Designing an antibody against a DUF4143 domain

The target is a DUF4143 domain-containing protein from Gammaproteobacteria: MSISRQTVDQYLYEFDQSYQVTYVNYSRANELTDAQLLLTLERGCERKTFAFSQPHFSDVDKNLIASHGLYIAAIKSSPLAPNRVEVGDIEGGFSYFSAKNVKNITPTA

The starting antibody Fv, numbered sequentially along each chain: VH: EVQLVQSGAEVKKPGSSVKVSCKASGYTVDKYHIHWVRQAPGQGLEWIGYIYMGNGKTKYAQKFQGRVTLTSDKSTSTAYMELSSLRSEDTAVYYCARFNVHYPKKNVWGQGTTVTVSS VL: DIQMTQSPSSLSASVGDRVTITCRASEHIDDFLSWYQQKPGKVPKLLIYNADDLQEGVPSRFSGSGSGTDFTLTISSLQPEDVATYYCQHLDEDGATFGQGTRLEIK

A model of the two together, with the target as the first chain:
Amino acid sequence: MSISRQTVDQYLYEFDQSYQVTYVNYSRANELTDAQLLLTLERGCERKTFAFSQPHFSDVDKNLIASHGLYIAAIKSSPLAPNRVEVGDIEGGFSYFSAKNVKNITPTA
Amino acid sequence: EVQLVQSGAEVKKPGSSVKVSCKASGYTVDKYHIHWVRQAPGQGLEWIGYIYMGNGKTKYAQKFQGRVTLTSDKSTSTAYMELSSLRSEDTAVYYCARFNVHYPKKNVWGQGTTVTVSS
Amino acid sequence: DIQMTQSPSSLSASVGDRVTITCRASEHIDDFLSWYQQKPGKVPKLLIYNADDLQEGVPSRFSGSGSGTDFTLTISSLQPEDVATYYCQHLDEDGATFGQGTRLEIK
Repeated sequence: MSISRQTVDQYLYEFDQSYQVTYVNYSRANELTDAQLLLTLERGCERKTFAFSQPHFSDVDKNLIASHGLYIAAIKSSPLAPNRVEVGDIEGGFSYFSAKNVKNITPTA
Repeated sequence: EVQLVQSGAEVKKPGSSVKVSCKASGYTVDKYHIHWVRQAPGQGLEWIGYIYMGNGKTKYAQKFQGRVTLTSDKSTSTAYMELSSLRSEDTAVYYCARFNVHYPKKNVWGQGTTVTVSS
Repeated sequence: DIQMTQSPSSLSASVGDRVTITCRASEHIDDFLSWYQQKPGKVPKLLIYNADDLQEGVPSRFSGSGSGTDFTLTISSLQPEDVATYYCQHLDEDGATFGQGTRLEIK
């Protein structure tokens, strides 16, 4: 089953289809670290890398690697549940995954 | 930027079929839904169904089940709506549109195709 | 299927008036509701998405509110160019549903 639509608080990043996902790395949780997903988007020489903690993938048969155009959105939360993020496809308007948080870890030049 | 361009107006007799095309112009990928909506003269908007361009999956409004067929050609970024057993009440403007569930601000309509059904 | 009921069906108001149009869903739809404006001979234009988010390029006199089953489109100060028919729309993975429309005229 796909993840049901979530109420968006704010679109944190909107990468049009000139950006392509070039790198995805998933690390499972262990005793010392939480699960993490790394995601890199590129446009020409421009490169952006994000780290997502505790990702939860939607049950879609769509490939994230080599995809074009993504949004990263903050999801409205309850007082008892911290802010969350959702990553989805701008053109198709579907969710790839949600996560506890996101950090922009793009290396400085 | 992205536009949906539909085929031209059609005049049809009762009992016949019509096939309307909807082509996405500009750069697109195949990860989107094409919805079909009609509007009879002086009437409101009526949803017909959608097709997912990625795999051809369709959904239809209950009212149109059995009379409408939605198809696609990914190589040309074109969706088609075929409506059979036409009646005069099928006279309407037929729109294709891209509606996005998780990203609703990406919203694009075709220009509409007038279908007239008369003896 | 979800039903969307708009009221009023038609409305006549003066330039400068505050105009309110409502939409009721037959079941809870969170904030997954959009408002469209359609002028004669034109395609519908998205005004509001996610119940209260203003689409880029839409004048700030338009606003939306509500969640769950009851939603409102407000025009804070009616302008002559706002003469149109307005539709609410719910959208989910099973498709779209439109309200029956509200015709807005200048008195």

All structures and binding effects here come from computation, not measurement.

1. Heavy Lys31, in CDR-H1, rests against target Asp89 and Phe94. Does changing lysine 31 to arginine favour binding or disfavour it? Prediction: neither, it seems, so the starting design remains the template. Arginine forms a salt bridge with target Asp89 and hydrogen bonds to Tyr96 and the Ala66 backbone. Heavy Arg98, however, loses its bond to the target Glu91 backbone, which may offset the gains.

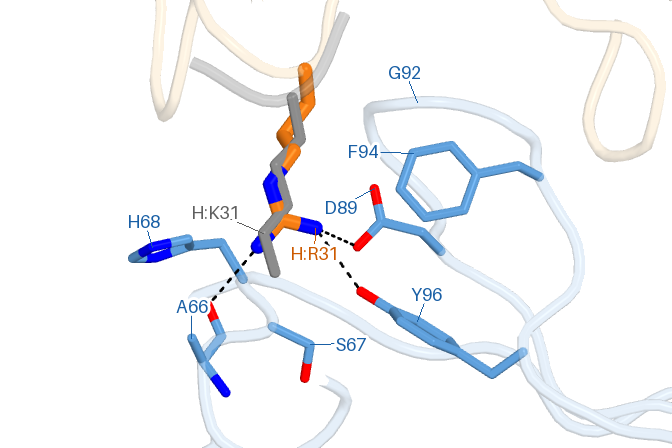
Heavy lysine 31 (old, gray) to arginine (new, orange), with target residues in blue, including Ala66, Asp89, Phe94 and Tyr96. Here and below, any dashes link polar atoms that lie close in one sampled model; the text follows the consensus of the predictions, so the two can differ.

2. Light Asp53 (CDR-L2) and Asp94 (CDR-L3) make no lasting target contact. With aspartate 53 changed to lysine and aspartate 94 to asparagine, would binding get stronger? Prediction: yes, it would, and both changes enter the template. Lys53 hydrogen-bonds to the backbone of target Asp9, while Asn94 remains uninvolved. A positive charge plausibly suits that acidic neighbour, but neither change is tested alone.

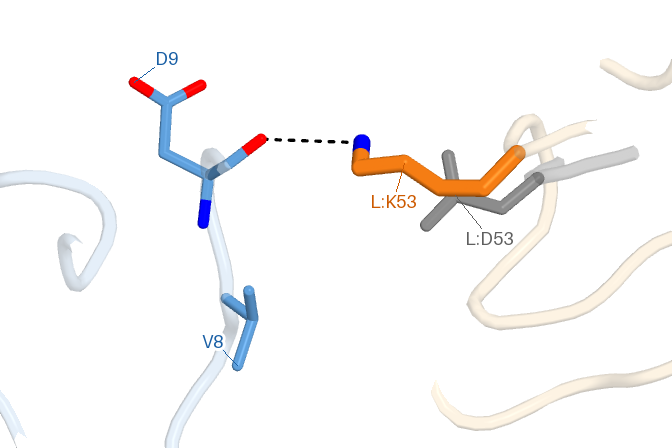
Light aspartate 53 to lysine, with target Val8 and Asp9.

3. Heavy Asn100, in CDR-H3, hydrogen-bonds to the backbone of target Ile90 and Glu91 and lies against Gly93. Which tag fits asparagine 100 to tyrosine: better, worse or tie? Prediction: worse. Tyrosine covers target Glu91 through Gly93 and keeps the Glu91 bond, but loses the one to Ile90, and contacts shift on both antibody chains. A small amide probably fits this backbone loop better than a bulky ring.

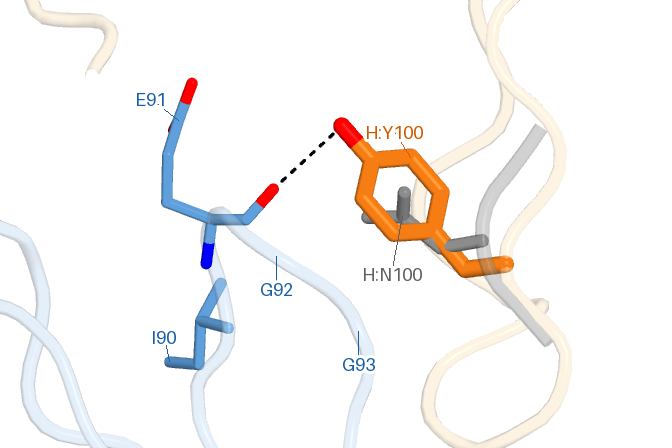
Heavy asparagine 100 to tyrosine, with target Ile90 through Gly93.

4. Heavy Tyr103 sits against target Tyr11, Glu14, Tyr71 and Ile90, hydrogen-bonding to Glu14. Heavy Lys106, also in CDR-H3, touches target Ile90 and pairs with Glu91. Is a variant with tyrosine 103 to aspartate and lysine 106 to phenylalanine expected to bind more strongly? Prediction: no, it appears to bind far more weakly. No reliable bound arrangement emerges. Losing the ring, placing an acid near target Glu14 and removing a positive charge near Glu91 could each contribute.

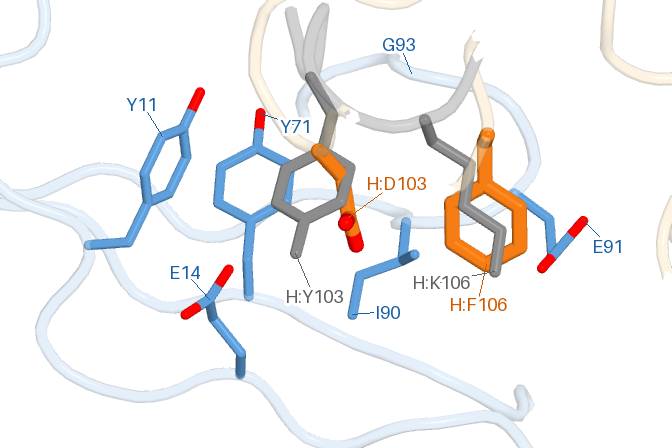
Heavy tyrosine 103 to aspartate and lysine 106 to phenylalanine, overlaid on the template's pose, with target Tyr11, Glu14, Tyr71, Ile90 and Glu91.

5. Light Asp31, in CDR-L1, touches target Thr7 and forms a salt bridge with Lys76. Does aspartate 31 to glutamate help binding or hinder it? Prediction: it helps, and joins the template. Glutamate hydrogen-bonds to target Thr7 and still touches Lys76, though without the salt bridge. Heavy Tyr32, light Tyr49 and light Asn50 gain contacts with target Glu91, Tyr11 and Val8, respectively. The extra reach may let the whole interface settle better.

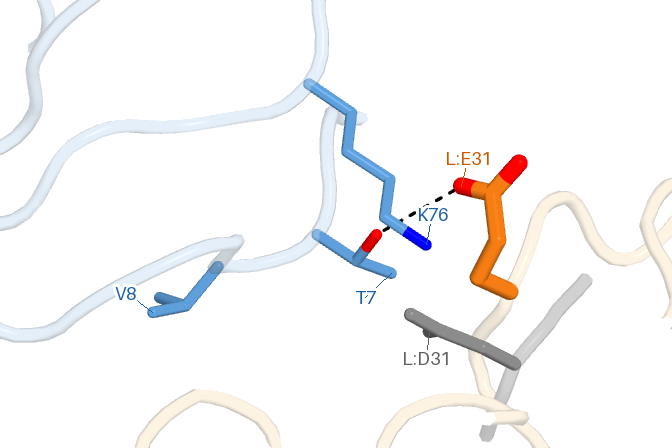
Light aspartate 31 to glutamate, with target Thr7, Val8 and Lys76.

6. Heavy Pro104, in CDR-H3, only grazes target Tyr11. If the binder carried proline 104 to aspartate, would binding strengthen? Prediction: no, it would weaken greatly. The variant cannot be placed on the target with confidence. Proline restricts the backbone and may hold the loop in shape, while aspartate adds negative charge near an already acidic patch.

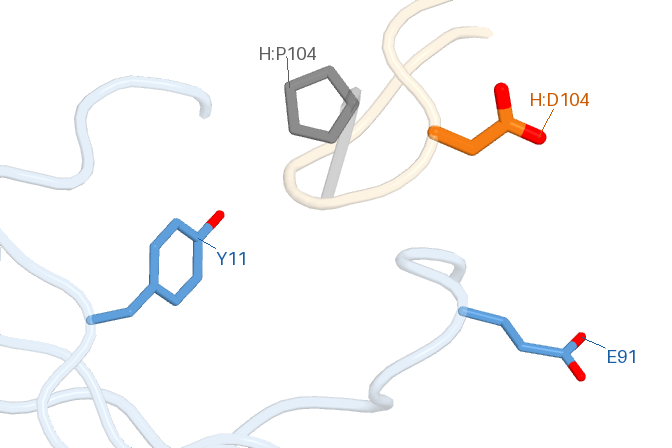
Heavy proline 104 to aspartate, with target Tyr11 and Glu91.

7. Heavy Tyr52, in CDR-H2, leans on and hydrogen-bonds to target Lys62, while heavy Tyr103 keeps its place among target Tyr11, Glu14, Tyr71 and Ile90. Is tyrosine 52 to aspartate with tyrosine 103 to threonine better, worse or a tie? Prediction: far worse. The antibody shifts, and Asp52 finds no stable partner. Thr103 still touches both target tyrosines and bonds to the Glu91 and Gly92 backbone, but loses Glu14 and Ile90. Threonine is probably too small to fill this site, although the loss at heavy 52 may matter too.

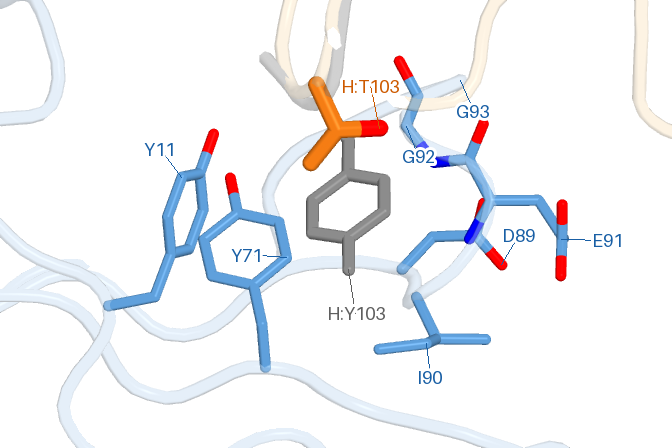
Heavy tyrosine 103 to threonine, with target Tyr11, Tyr71 and Asp89 through Gly93.

8. Light Tyr49, a framework residue, lies against target Tyr11. Is the tyrosine 49 to arginine variant expected to bind more strongly? Prediction: no, far more weakly. No dependable model of the complex results. The aromatic contact seems important, and the ring may also support the neighbouring antibody loops.

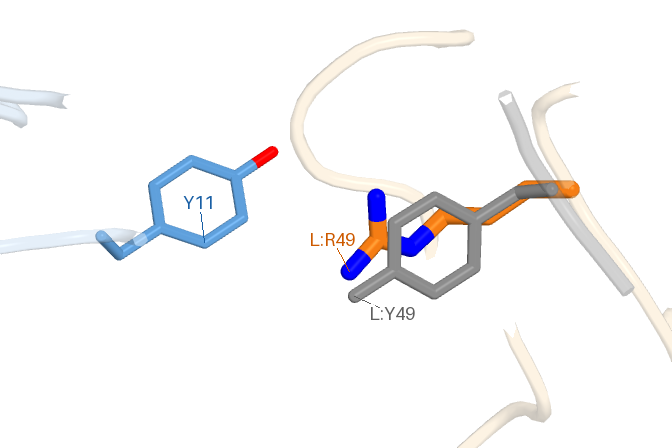
Light tyrosine 49 to arginine, with target Tyr11.

9. Heavy His102, in CDR-H3, hydrogen-bonds to target Glu86 and touches Phe94 and Ser95, while its backbone bonds to Tyr11 and Gly93. Does histidine 102 to arginine favour binding or disfavour it? Prediction: it favours binding, and the template takes it up. Arginine keeps those backbone bonds, forms a salt bridge with target Glu86 and reaches the backbone of Ser4 and Gln6. Its long, charged side chain likely satisfies the acid and the nearby carbonyls at once.

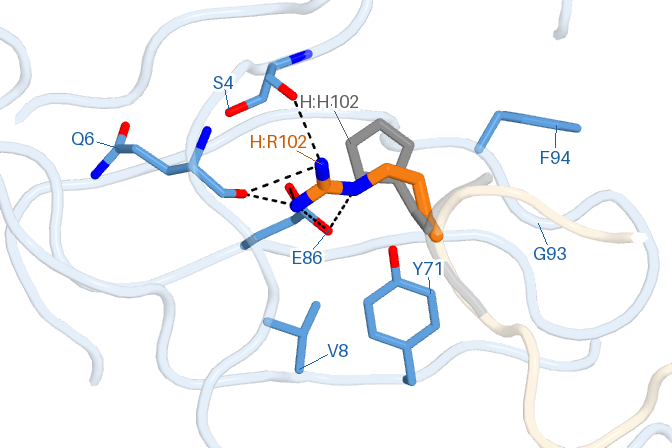
Heavy histidine 102 to arginine, with target Ser4, Gln6, Glu86, Gly93 and Phe94.

10. Heavy Lys106 now only brushes target Ile90 and Glu91. Would lysine 106 to arginine strengthen binding? Prediction: no, binding would stay about the same, so lysine stays. Arginine sits more fully against target Ile90, but the two long, positive side chains seem interchangeable here.

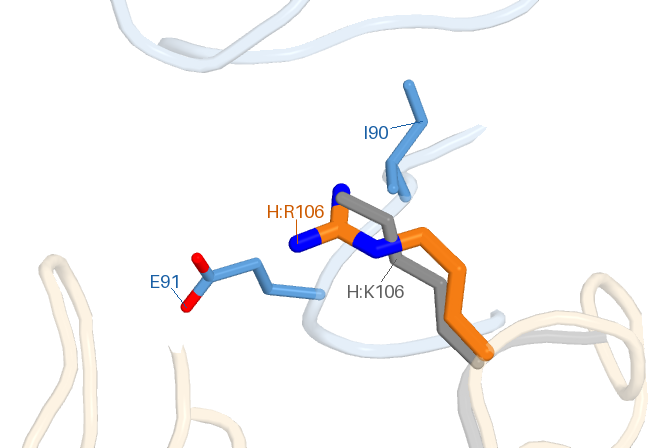
Heavy lysine 106 to arginine, with target Ile90 and Glu91.

11. In CDR-H1, heavy Thr28 skims target Glu91, and heavy Asp30 forms a salt bridge with target Lys62. How would you tag threonine 28 to tryptophan with aspartate 30 to glutamate: better, worse or tie? Prediction: tie, and neither is kept. Tryptophan settles against target His68 and Glu91, but Glu30 lets go of Lys62 and heavy Tyr27 leaves target Gln17. The gains and losses may cancel, or may all be minor.

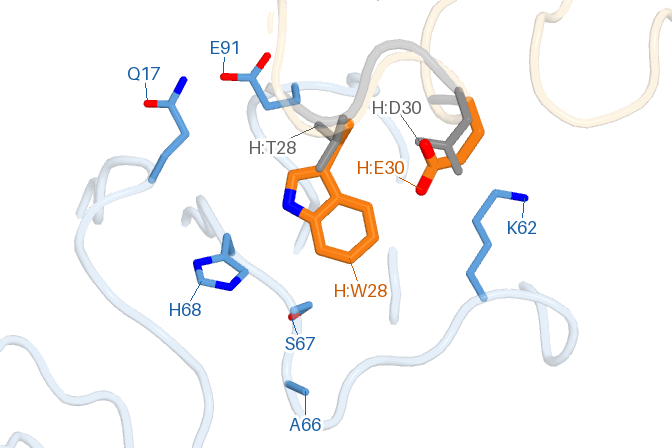
Heavy threonine 28 to tryptophan and aspartate 30 to glutamate, with target Gln17, Lys62, His68 and Glu91.

12. Heavy Asp30 still pairs with target Lys62. Is the aspartate 30 to glutamine variant expected to bind more strongly? Prediction: no, it appears comparable, and aspartate stays. Glutamine holds no steady target contact, which suggests that the salt bridge contributes little.

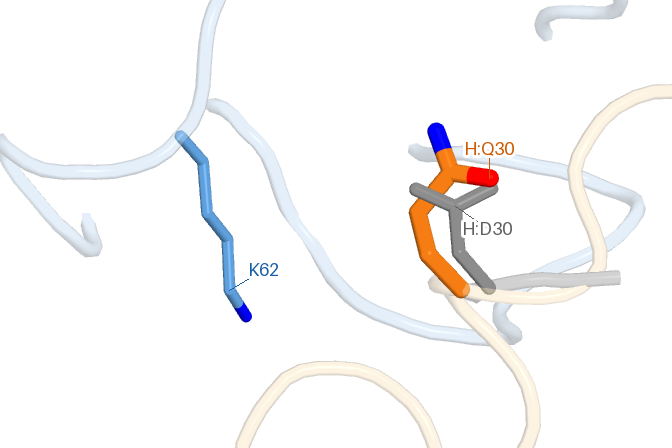
Heavy aspartate 30 to glutamine, with target Lys62.

13. Heavy Lys106 has only its slight contact with target Ile90 and Glu91. Does lysine 106 to alanine help binding or hinder it? Prediction: it hinders binding. Alanine merely grazes target Ile90, heavy Arg98 loses its salt bridge with target Glu91, and light Asn50 loses its bond to target Val8. Since arginine is tolerated, length or positive charge probably matters here despite the sparse contact.

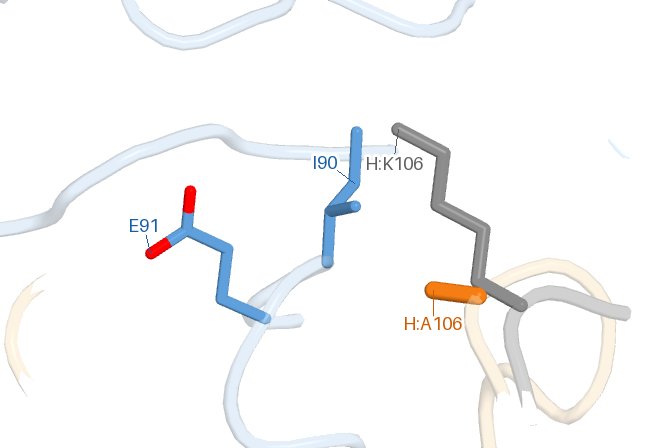
Heavy lysine 106 to alanine, with target Ile90 and Glu91.

14. Consider again heavy Asp30 and its partner, target Lys62. Would aspartate 30 to glutamate alone strengthen binding? Prediction: no, it would stay about the same, leaving the template unchanged. The Lys62 pairing disappears, and target Glu91 trades its salt bridge with heavy Arg98 for a hydrogen bond with heavy Thr28. Heavy 30 again looks tolerant.

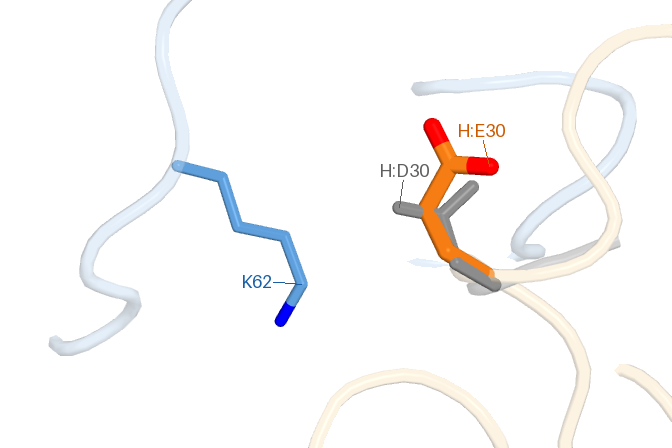
Heavy aspartate 30 to glutamate, with target Lys62.

15. Heavy Lys31 touches target Phe94 and now forms a salt bridge with Asp89, while heavy Lys106 brushes target Ile90 and Glu91. Is lysine 31 to arginine with lysine 106 to tyrosine better, worse or a tie? Prediction: far worse. Arg31 leaves its partners and only skims target Asn63, Ala66 and His68. Tyr106 rests on target Ile90, while heavy Tyr27, Tyr32 and Asn100 lose contacts. Arg31 is neutral in round 1, so suspicion falls on Tyr106, but the template differs and the blame cannot be separated.

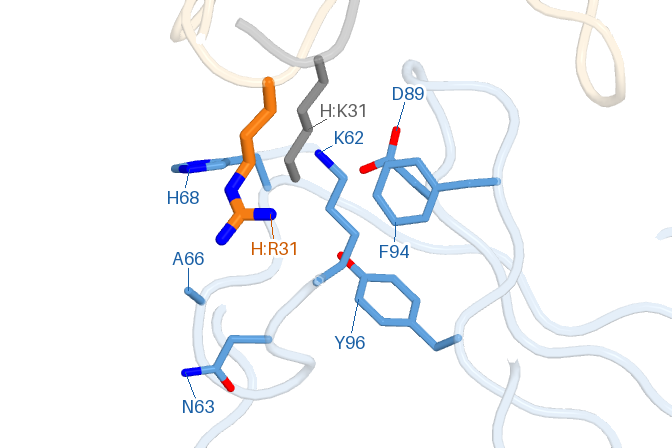
Heavy lysine 31 to arginine, with target Asn63, Ala66, His68, Asp89 and Phe94.

The best design is the template from round 9, carrying light Glu31, Lys53 and Asn94 and heavy Arg102. It has a confidently modelled interface and is predicted to bind far better than the start: VH: EVQLVQSGAEVKKPGSSVKVSCKASGYTVDKYHIHWVRQAPGQGLEWIGYIYMGNGKTKYAQKFQGRVTLTSDKSTSTAYMELSSLRSEDTAVYYCARFNVRYPKKNVWGQGTTVTVSS VL: DIQMTQSPSSLSASVGDRVTITCRASEHIDEFLSWYQQKPGKVPKLLIYNADKLQEGVPSRFSGSGSGTDFTLTISSLQPEDVATYYCQHLDENGATFGQGTRLEIK

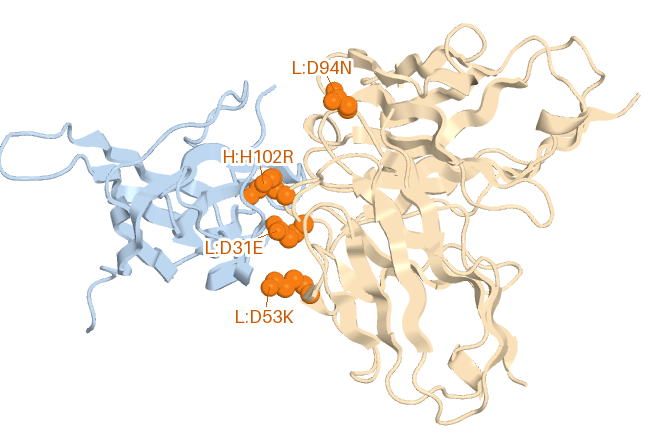
The final complex, with the target pale blue, the binder pale orange and side chains that differ from the start as orange spheres.

What does this target want from a binder? The predictions favour a CDR-H3 that meets its acids and exposed backbone: a small amide at heavy 100 for target Ile90 and Glu91, arginine at heavy 102 for target Glu86, and a long, positive side chain at heavy 106. Heavy Arg98 and Lys105 stay paired with target Glu91 and Glu14, though neither is varied. Around target Tyr11, the predictions favour keeping heavy Tyr103, heavy Pro104 and light Tyr49. Light Glu31 suits target Thr7, and light Lys53, introduced together with Asn94, ends up in a salt bridge with target Asp9.

The predictions argue against bulk at heavy 100, an acid at heavy 104, arginine at light 49 and alanine at heavy 106. Small residues at heavy 103 and rings at heavy 106 also look risky, though they appear only in paired changes. The changes tried at heavy 28, 30 and 31 bring no predicted gain, even when they add contacts.